Q: A tyrosine sits on a helix at this site, with glutamates nearby. What protein is this, and what is meant to bind it?

A: The target is an HTH lysR-type domain-containing protein from Lactobacillus, possibly just one domain of it, and the binder is a nanobody. All structures and binding effects here are computed and would need confirming by experiment.

Q: These are the sequences, each numbered sequentially rather than by an antibody scheme.

Target: MNDPDIMLNYLETLLKESNFTRAAEHLYISQPYLTQLIKRVEKKLGTTIINRDKVPFTLTESGQIYYQYLEC

Starting nanobody: QVQLVESGGGLVQAGGSLRLSCAASGSIFSIESMGWYRQAPGKQREVVATSYSDGRTKYADSVKGRFTISRDNDKNTVDLQMNNLKPEDTADYYCRALVELADGTFGLYWGQGTQVTVSS

Co-folded model of the target and the binder:
Amino acid sequence: MNDPDIMLNYLETLLKESNFTRAAEHLYISQPYLTQLIKRVEKKLGTTIINRDKVPFTLTESGQIYYQYLEC
Amino acid sequence: QVQLVESGGGLVQAGGSLRLSCAASGSIFSIESMGWYRQAPGKQREVVATSYSDGRTKYADSVKGRFTISRDNDKNTVDLQMNNLKPEDTADYYCRALVELADGTFGLYWGQGTQVTVSS
């Protein structure tokens, strides 16, 4: 579950769909699992990574740093 | 908000060349990265090439020496020059950009894709 390629796919799918339920459907996982996975990342980082104030969802500054970390 | 539009796909003989282009428009403060990924039927997507705001580029091993990414920051465009094309390069090619928005957050955007078919 800590595979960067898997996390990158989950995060990109979530941003593309801008909807947790649709993203989870595309990823063939449950929506509660995806939500908890994002919450665990945010807890470890001490900050939010997804801005949900508007659709489409965006990354916070910390979120884009995390995203680029996953890419390396 | 932000749209990406690709062009340049088509049918080409093996050994030939194509140039893909992608333009970003909309509410853009800056572009952190722009690049290309591809997906062939029944395969996982592959990141082909990325150009970063600091001038770094990254290529998939399968395309190094054959493909060249170039970026025009004034026009918010990225081009992919694809030389010595092979049948295994056949795929849908998608532009992708990580864009800083005016509110200080970052959007991830994809184009609709352009098909590249390389015949033997």
């Amino acid at each position: 579950m800590n595979d960067p390629d898997i996390m990158l796919n989950y995060l990109e799918t979530l941003l593309k769909e801008s909807n947790f339920t649709r993203a989870a459907e595309h990823l063939y996982i449950s929506q509660p699992y995806l939500t908890q996975l994002i919450k665990r990342v945010e807890k470890k980082l001490g900050t939010t990574i997804i801005n949900r104030d508007k659709v489409p969802f965006t990354l916070t500054e910390s979120g884009q740093i995390y995203y680029q970390y996953l890419e390396c | 908000q932000v749209q990406l539009v690709e062009s340049g796909g088509g049918l080409v003989q093996a050994g030939g060349s194509l140039r893909l282009s992608c333009a970003a428009s909309g509410s853009i403060f800056s572009i952190e990265s722009m690049g290309w990924y591809r997906q062939a039927p029944g395969k996982q997507r592959e990141v082909v090439a990325t150009s970063y705001s600091d001038g770094r580029t990254k290529y998939a091993d399968s395309v190094k020496g054959r493909f060249t990414i170039s970026r025009d920051n004034d026009k918010n465009t990225v081009d992919l020059q694809m030389n010595n094309l092979k049948p295994e390069d056949t795929a849908d090619y998608y532009c992708r950009a990580l864009v800083e928005l005016a509110d200080g957050t970052f959007g991830l955007y994809w184009g609709q894709g352009t098909q590249v078919t390389v015949s033997s």

How do they meet?

A: Mostly through the nanobody's CDR3 loop, which reaches that tyrosine, target Y67, along with E12 and E71 on the target's helices and N51, T58 and L59 in its loops. Each trial makes swaps in the template, the best nanobody so far, and is compared with it.

Q: What does L108G do?

A: It is computed to be strongly unfavorable. In CDR3, L108 rests against target E12, L15 and Y67. Glycine removes that nonpolar bulk and loosens the backbone, which may be why no reliable binding arrangement emerges.

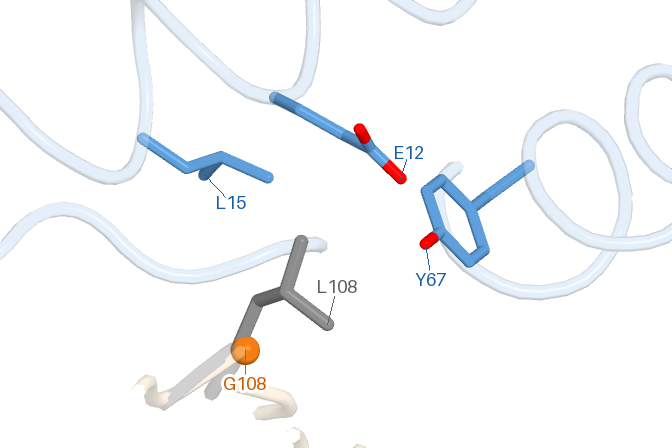
L108G beside target E12, L15 and Y67, with the old side chain gray, the new one orange and target residues blue. Only one of the repeated predictions is pictured each time, with dashes for its possible hydrogen bonds; the text follows the consensus of the predictions, so the two can differ.

Q: And T105S, F106M and G107R together?

A: This CDR3 trio is computed to be very unfavorable. T105 touches target N51 and hydrogen-bonds to T58, which G107 grazes. F106 pairs its backbone with target L59 and lies against E61 and Q64. The variant cannot be placed with confidence, and no single swap can be blamed.

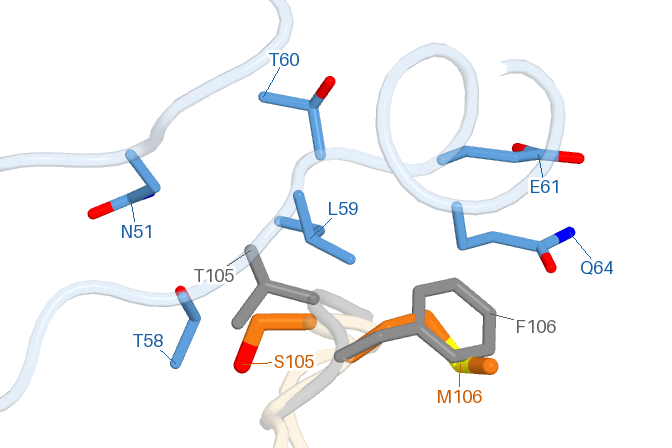
F106M and T105S near target N51, T58, L59, E61 and Q64.

Q: What about E32N, in CDR1?

A: The swap is computed to be favorable and joins the template. Both side chains hydrogen-bond to target Q68, so the contacts don't explain the gain. Shedding a negative charge near an acidic surface may help.

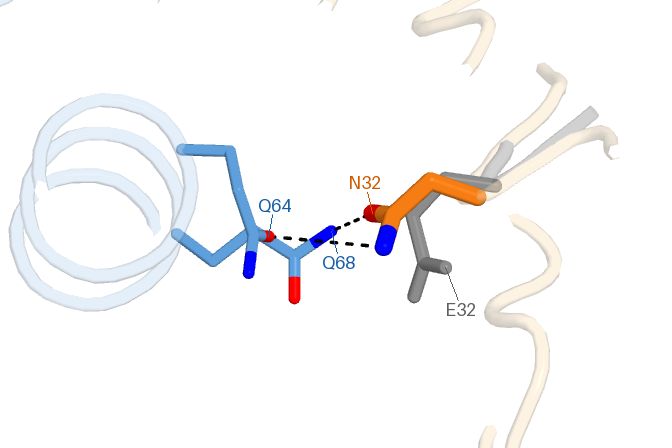
E32N with target Q64 and Q68.

Q: How do L101D, T105N and L108F fare?

A: Together they are computed to be highly unfavorable. L101 only brushes target T58, but the other two swaps alter established contacts, T105 with the target's loop and L108 with its helices. The resulting placement is too uncertain to interpret.

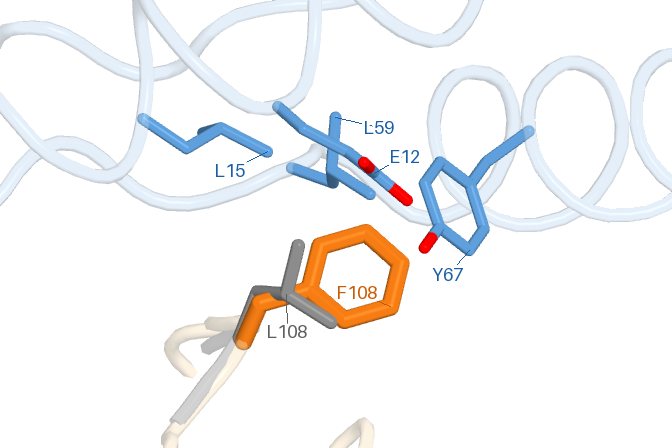
L108F among target E12, L15, L59 and Y67.

Q: What comes of E100R with F106Y?

A: The pair is computed to be favorable, and both are carried forward. Y106 keeps the backbone pairing with target L59 and the contacts with T60, E61 and Q64, while adding a hydrogen bond to E61. Position 100, also in CDR3, makes no lasting contact either way, and N32 loses its bond to target Q68. The hydroxyl plausibly helps, but so might the added positive charge.

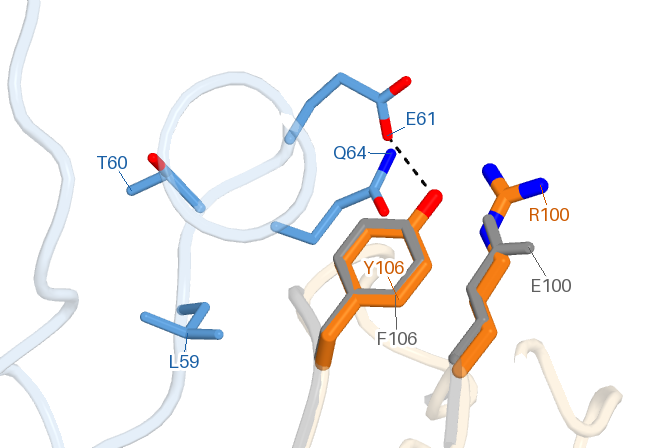
F106Y and E100R with target L59, T60, E61 and Q64.

Q: Suppose the swaps are L98F and Y106R?

A: That combination is computed to be unfavorable. The nanobody binds in a different orientation. Position 98 in CDR3, previously skimming target Y67 and its neighbors, now meets D5, L8 and N9. R106 forms salt bridges with target E12 and E71, which apparently don't make up for leaving L59 and E61.

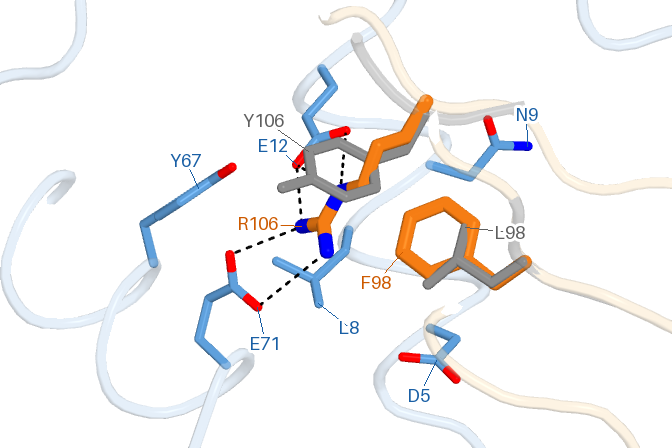
Y106R and L98F with target D5, L8, N9, E12 and E71.

Q: And D103T with Y106F?

A: These are computed to be unfavorable. F106 retains the backbone pairing but cannot hydrogen-bond to target E61, and CDR3 position 103 loses its faint touch on target N51. Binder R100 gains a salt bridge to E61, and framework R45 a hydrogen bond to target N9. The result fits a useful hydroxyl at 106 without isolating it.

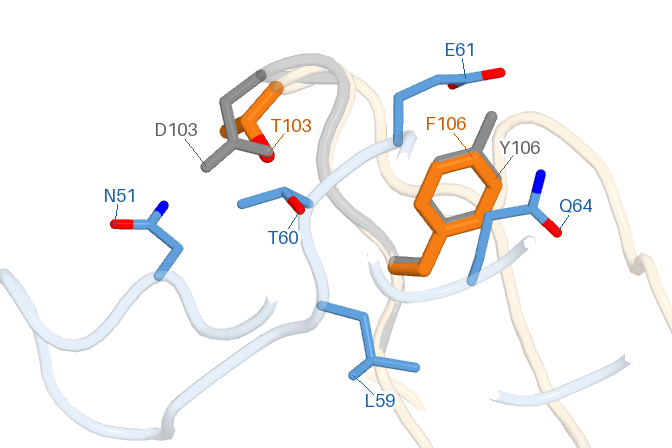
Y106F and D103T near target N51, L59, E61 and Q64.

Q: What happens with R96Q and Y106N?

A: The effect is computed to be strongly unfavorable. R96, in CDR3, forms salt bridges with target E12 and E71 and a hydrogen bond with Y67. Its charge disappears along with the ring at 106, and no dependable complex is predicted.

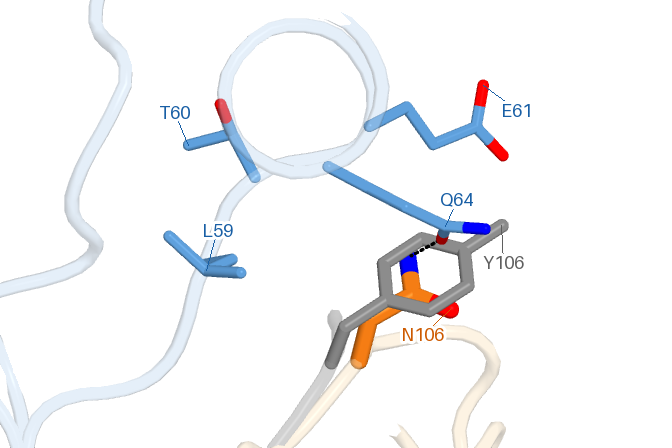
Y106N beside target L59, T60, E61 and Q64.

Q: How about L101I, D103P and Y106Q?

A: The set is computed to be very unfavorable. Q106 still bonds to target L59 and E61 but loses T60, while I101 still just grazes target T58. P103 leaves target N51, and binder T105 loses both N51 and its hydrogen bond to T58, though R100 gains a salt bridge to E61. Hydrogen bonds may not replace a ring, or proline may distort the loop.

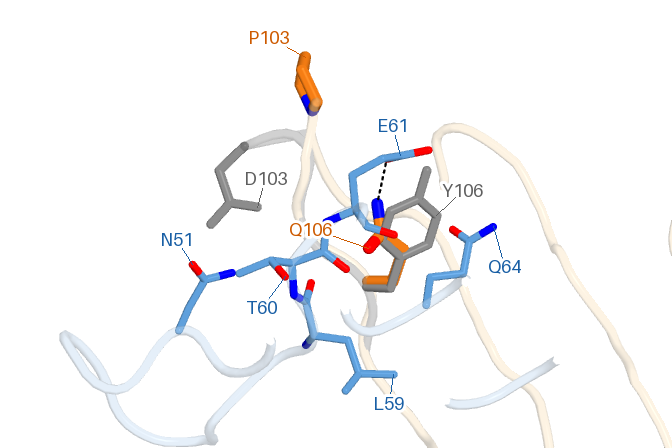
Y106Q and D103P with target N51, L59, E61 and Q64.

Q: And R96L with Y106V?

A: By a wide margin, this pair is computed to be unfavorable. Neither nonpolar side chain can reproduce the old polar bonds, from 96 to target E12, Y67 and E71 or from 106 to E61. The model offers no trustworthy placement.

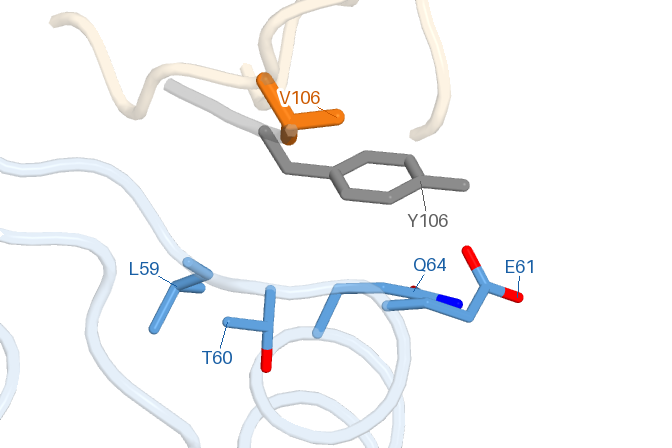
Y106V near target L59, T60, E61 and Q64.

Q: What does L108F do alone?

A: It is computed to be unfavorable. Phenylalanine still touches target E12 and L15 but loses Y67, suggesting that a flat ring fits here less well than branched leucine.

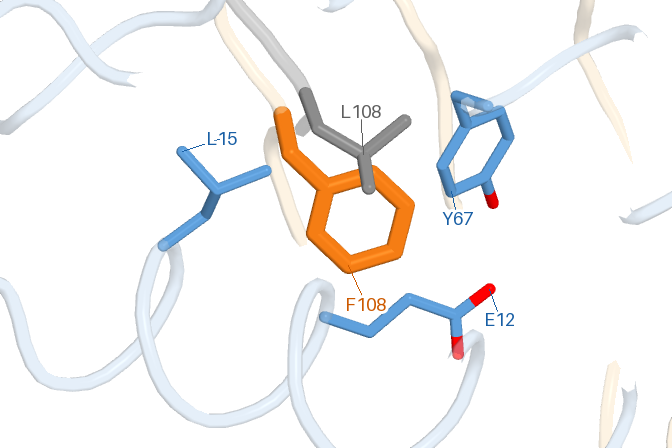
L108F with target E12, L15 and Y67.

Q: And T105A?

A: This swap is computed to be unfavorable too. Alanine touches target T58 but has no hydroxyl to bond with it, and the N51 contact disappears. Threonine seems to supply both polarity and shape.

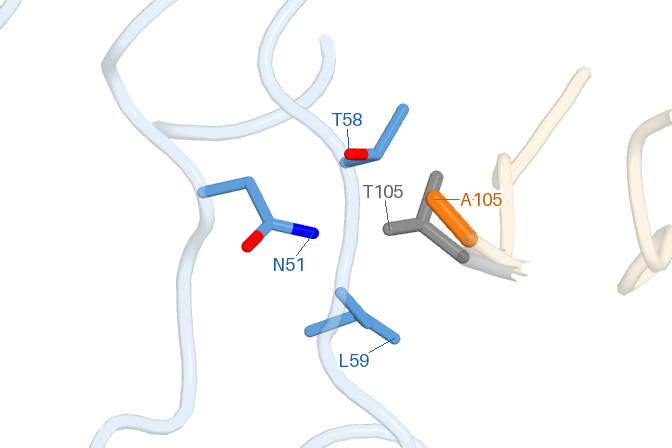
T105A beside target N51, T58 and L59.

Q: What about N32E, R100E and L108I?

A: Jointly, they are computed to be unfavorable. Position 32 loses a hydrogen bond, by now to target Q64, and 100 remains without steady contact. I108 trades target E12 for L59, keeping L15 and Y67. Binder Y37 gains a hydrogen bond to target E71, but R96 loses its bridge to E12. Restoring two negative charges near an acidic site may contribute.

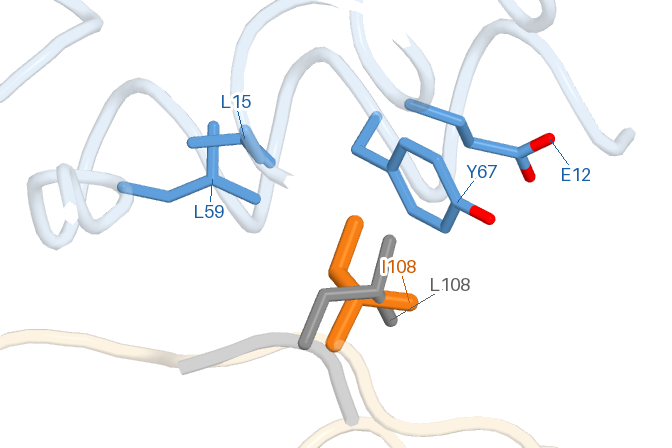
L108I among target E12, L15, L59 and Y67.

Q: How does R96Q fare by itself?

A: Even alone, it is computed to be strongly unfavorable. Glutamine cannot form the salt bridges to target E12 and E71, and the binding arrangement becomes uncertain. That points to a need for positive charge at 96.

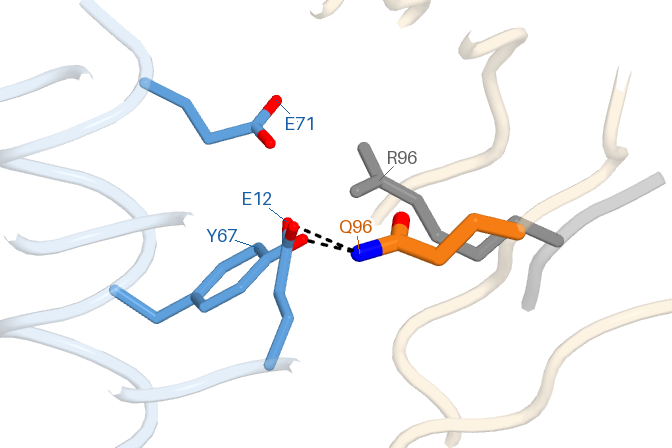
R96Q with target E12, Y67 and E71.

Q: What of Y52F, R96K and L98V?

A: The three are computed to be favorable and enter the template. In CDR2, F52 exchanges a hydrogen bond to target E71 for close contact with Q68, E71 and C72. K96 keeps the bridge to target E12 and the bond to Y67, but not the bridge to E71. V98 settles against Y67, which leucine only skimmed, and L108 gains target L59. A snugger fit may explain the gain, though no swap earns individual credit.

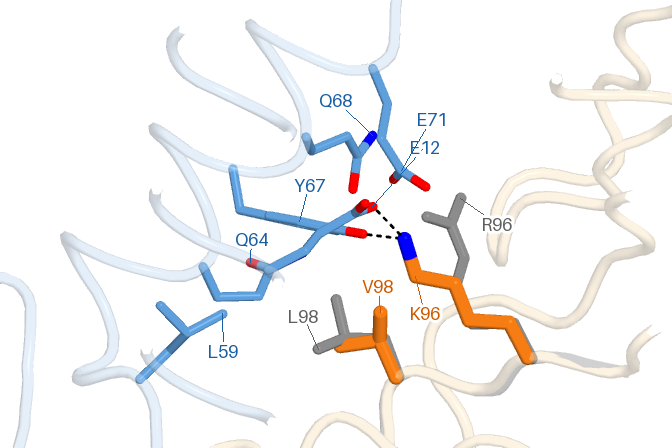
R96K and L98V with target E12, Q64, Y67, Q68 and E71.

Q: And N32S, K96V and T105D?

A: These are computed to be highly unfavorable. N32 has only a light contact with target Q64 to lose, but valine removes the charge facing target E12, and aspartate replaces the threonine bonded to T58. No convincing complex results, consistent with earlier losses at 96 and 105.

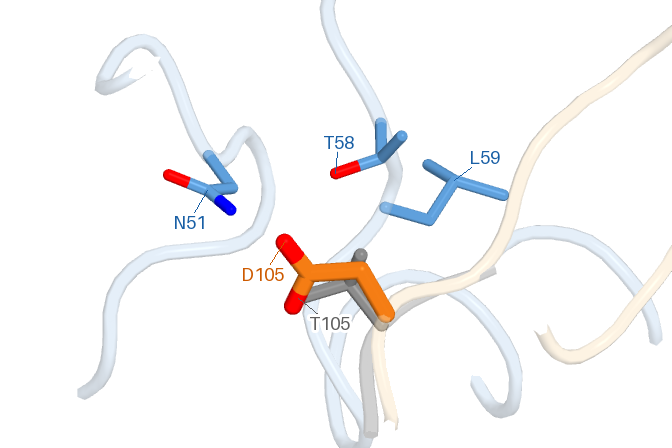
T105D near target N51, T58 and L59.

Q: Which design is best overall?

A: The one carrying E32N, Y52F, R96K, L98V, E100R and F106Y. It is computed to be far more favorable than the start, with a confidently predicted interface.

Its sequence: QVQLVESGGGLVQAGGSLRLSCAASGSIFSINSMGWYRQAPGKQREVVATSFSDGRTKYADSVKGRFTISRDNDKNTVDLQMNNLKPEDTADYYCKAVVRLADGTYGLYWGQGTQVTVSS

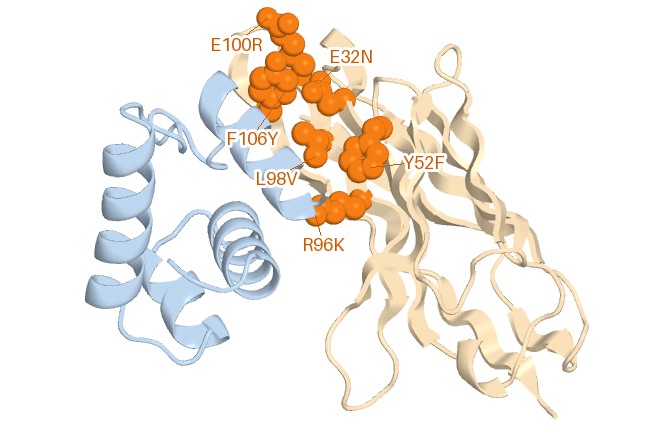
The final complex, with the target pale blue, the nanobody pale orange and side chains that differ from the start as orange spheres.

Q: So what does this target want from a binder?

A: The predictions favor a positive side chain at binder position 96, lysine or arginine, facing target E12 and Y67. They favor leucine at 108 against target L15 and Y67, threonine at 105 bonded to target T58, and tyrosine at 106, pairing its backbone with target L59 and hydrogen-bonding to E61. Nonpolar V98 and F52 suit the helix around target Y67 and E71, though that evidence comes from a combined trial. Binder K58, D103 and W110 add contacts with target E71, K54 and K16, respectively.

The predictions argue against a neutral residue at 96, glycine or phenylalanine at 108, alanine at 105 and glutamate at 32. Every trial that removes the ring at 106 also fares worse, although always alongside other swaps.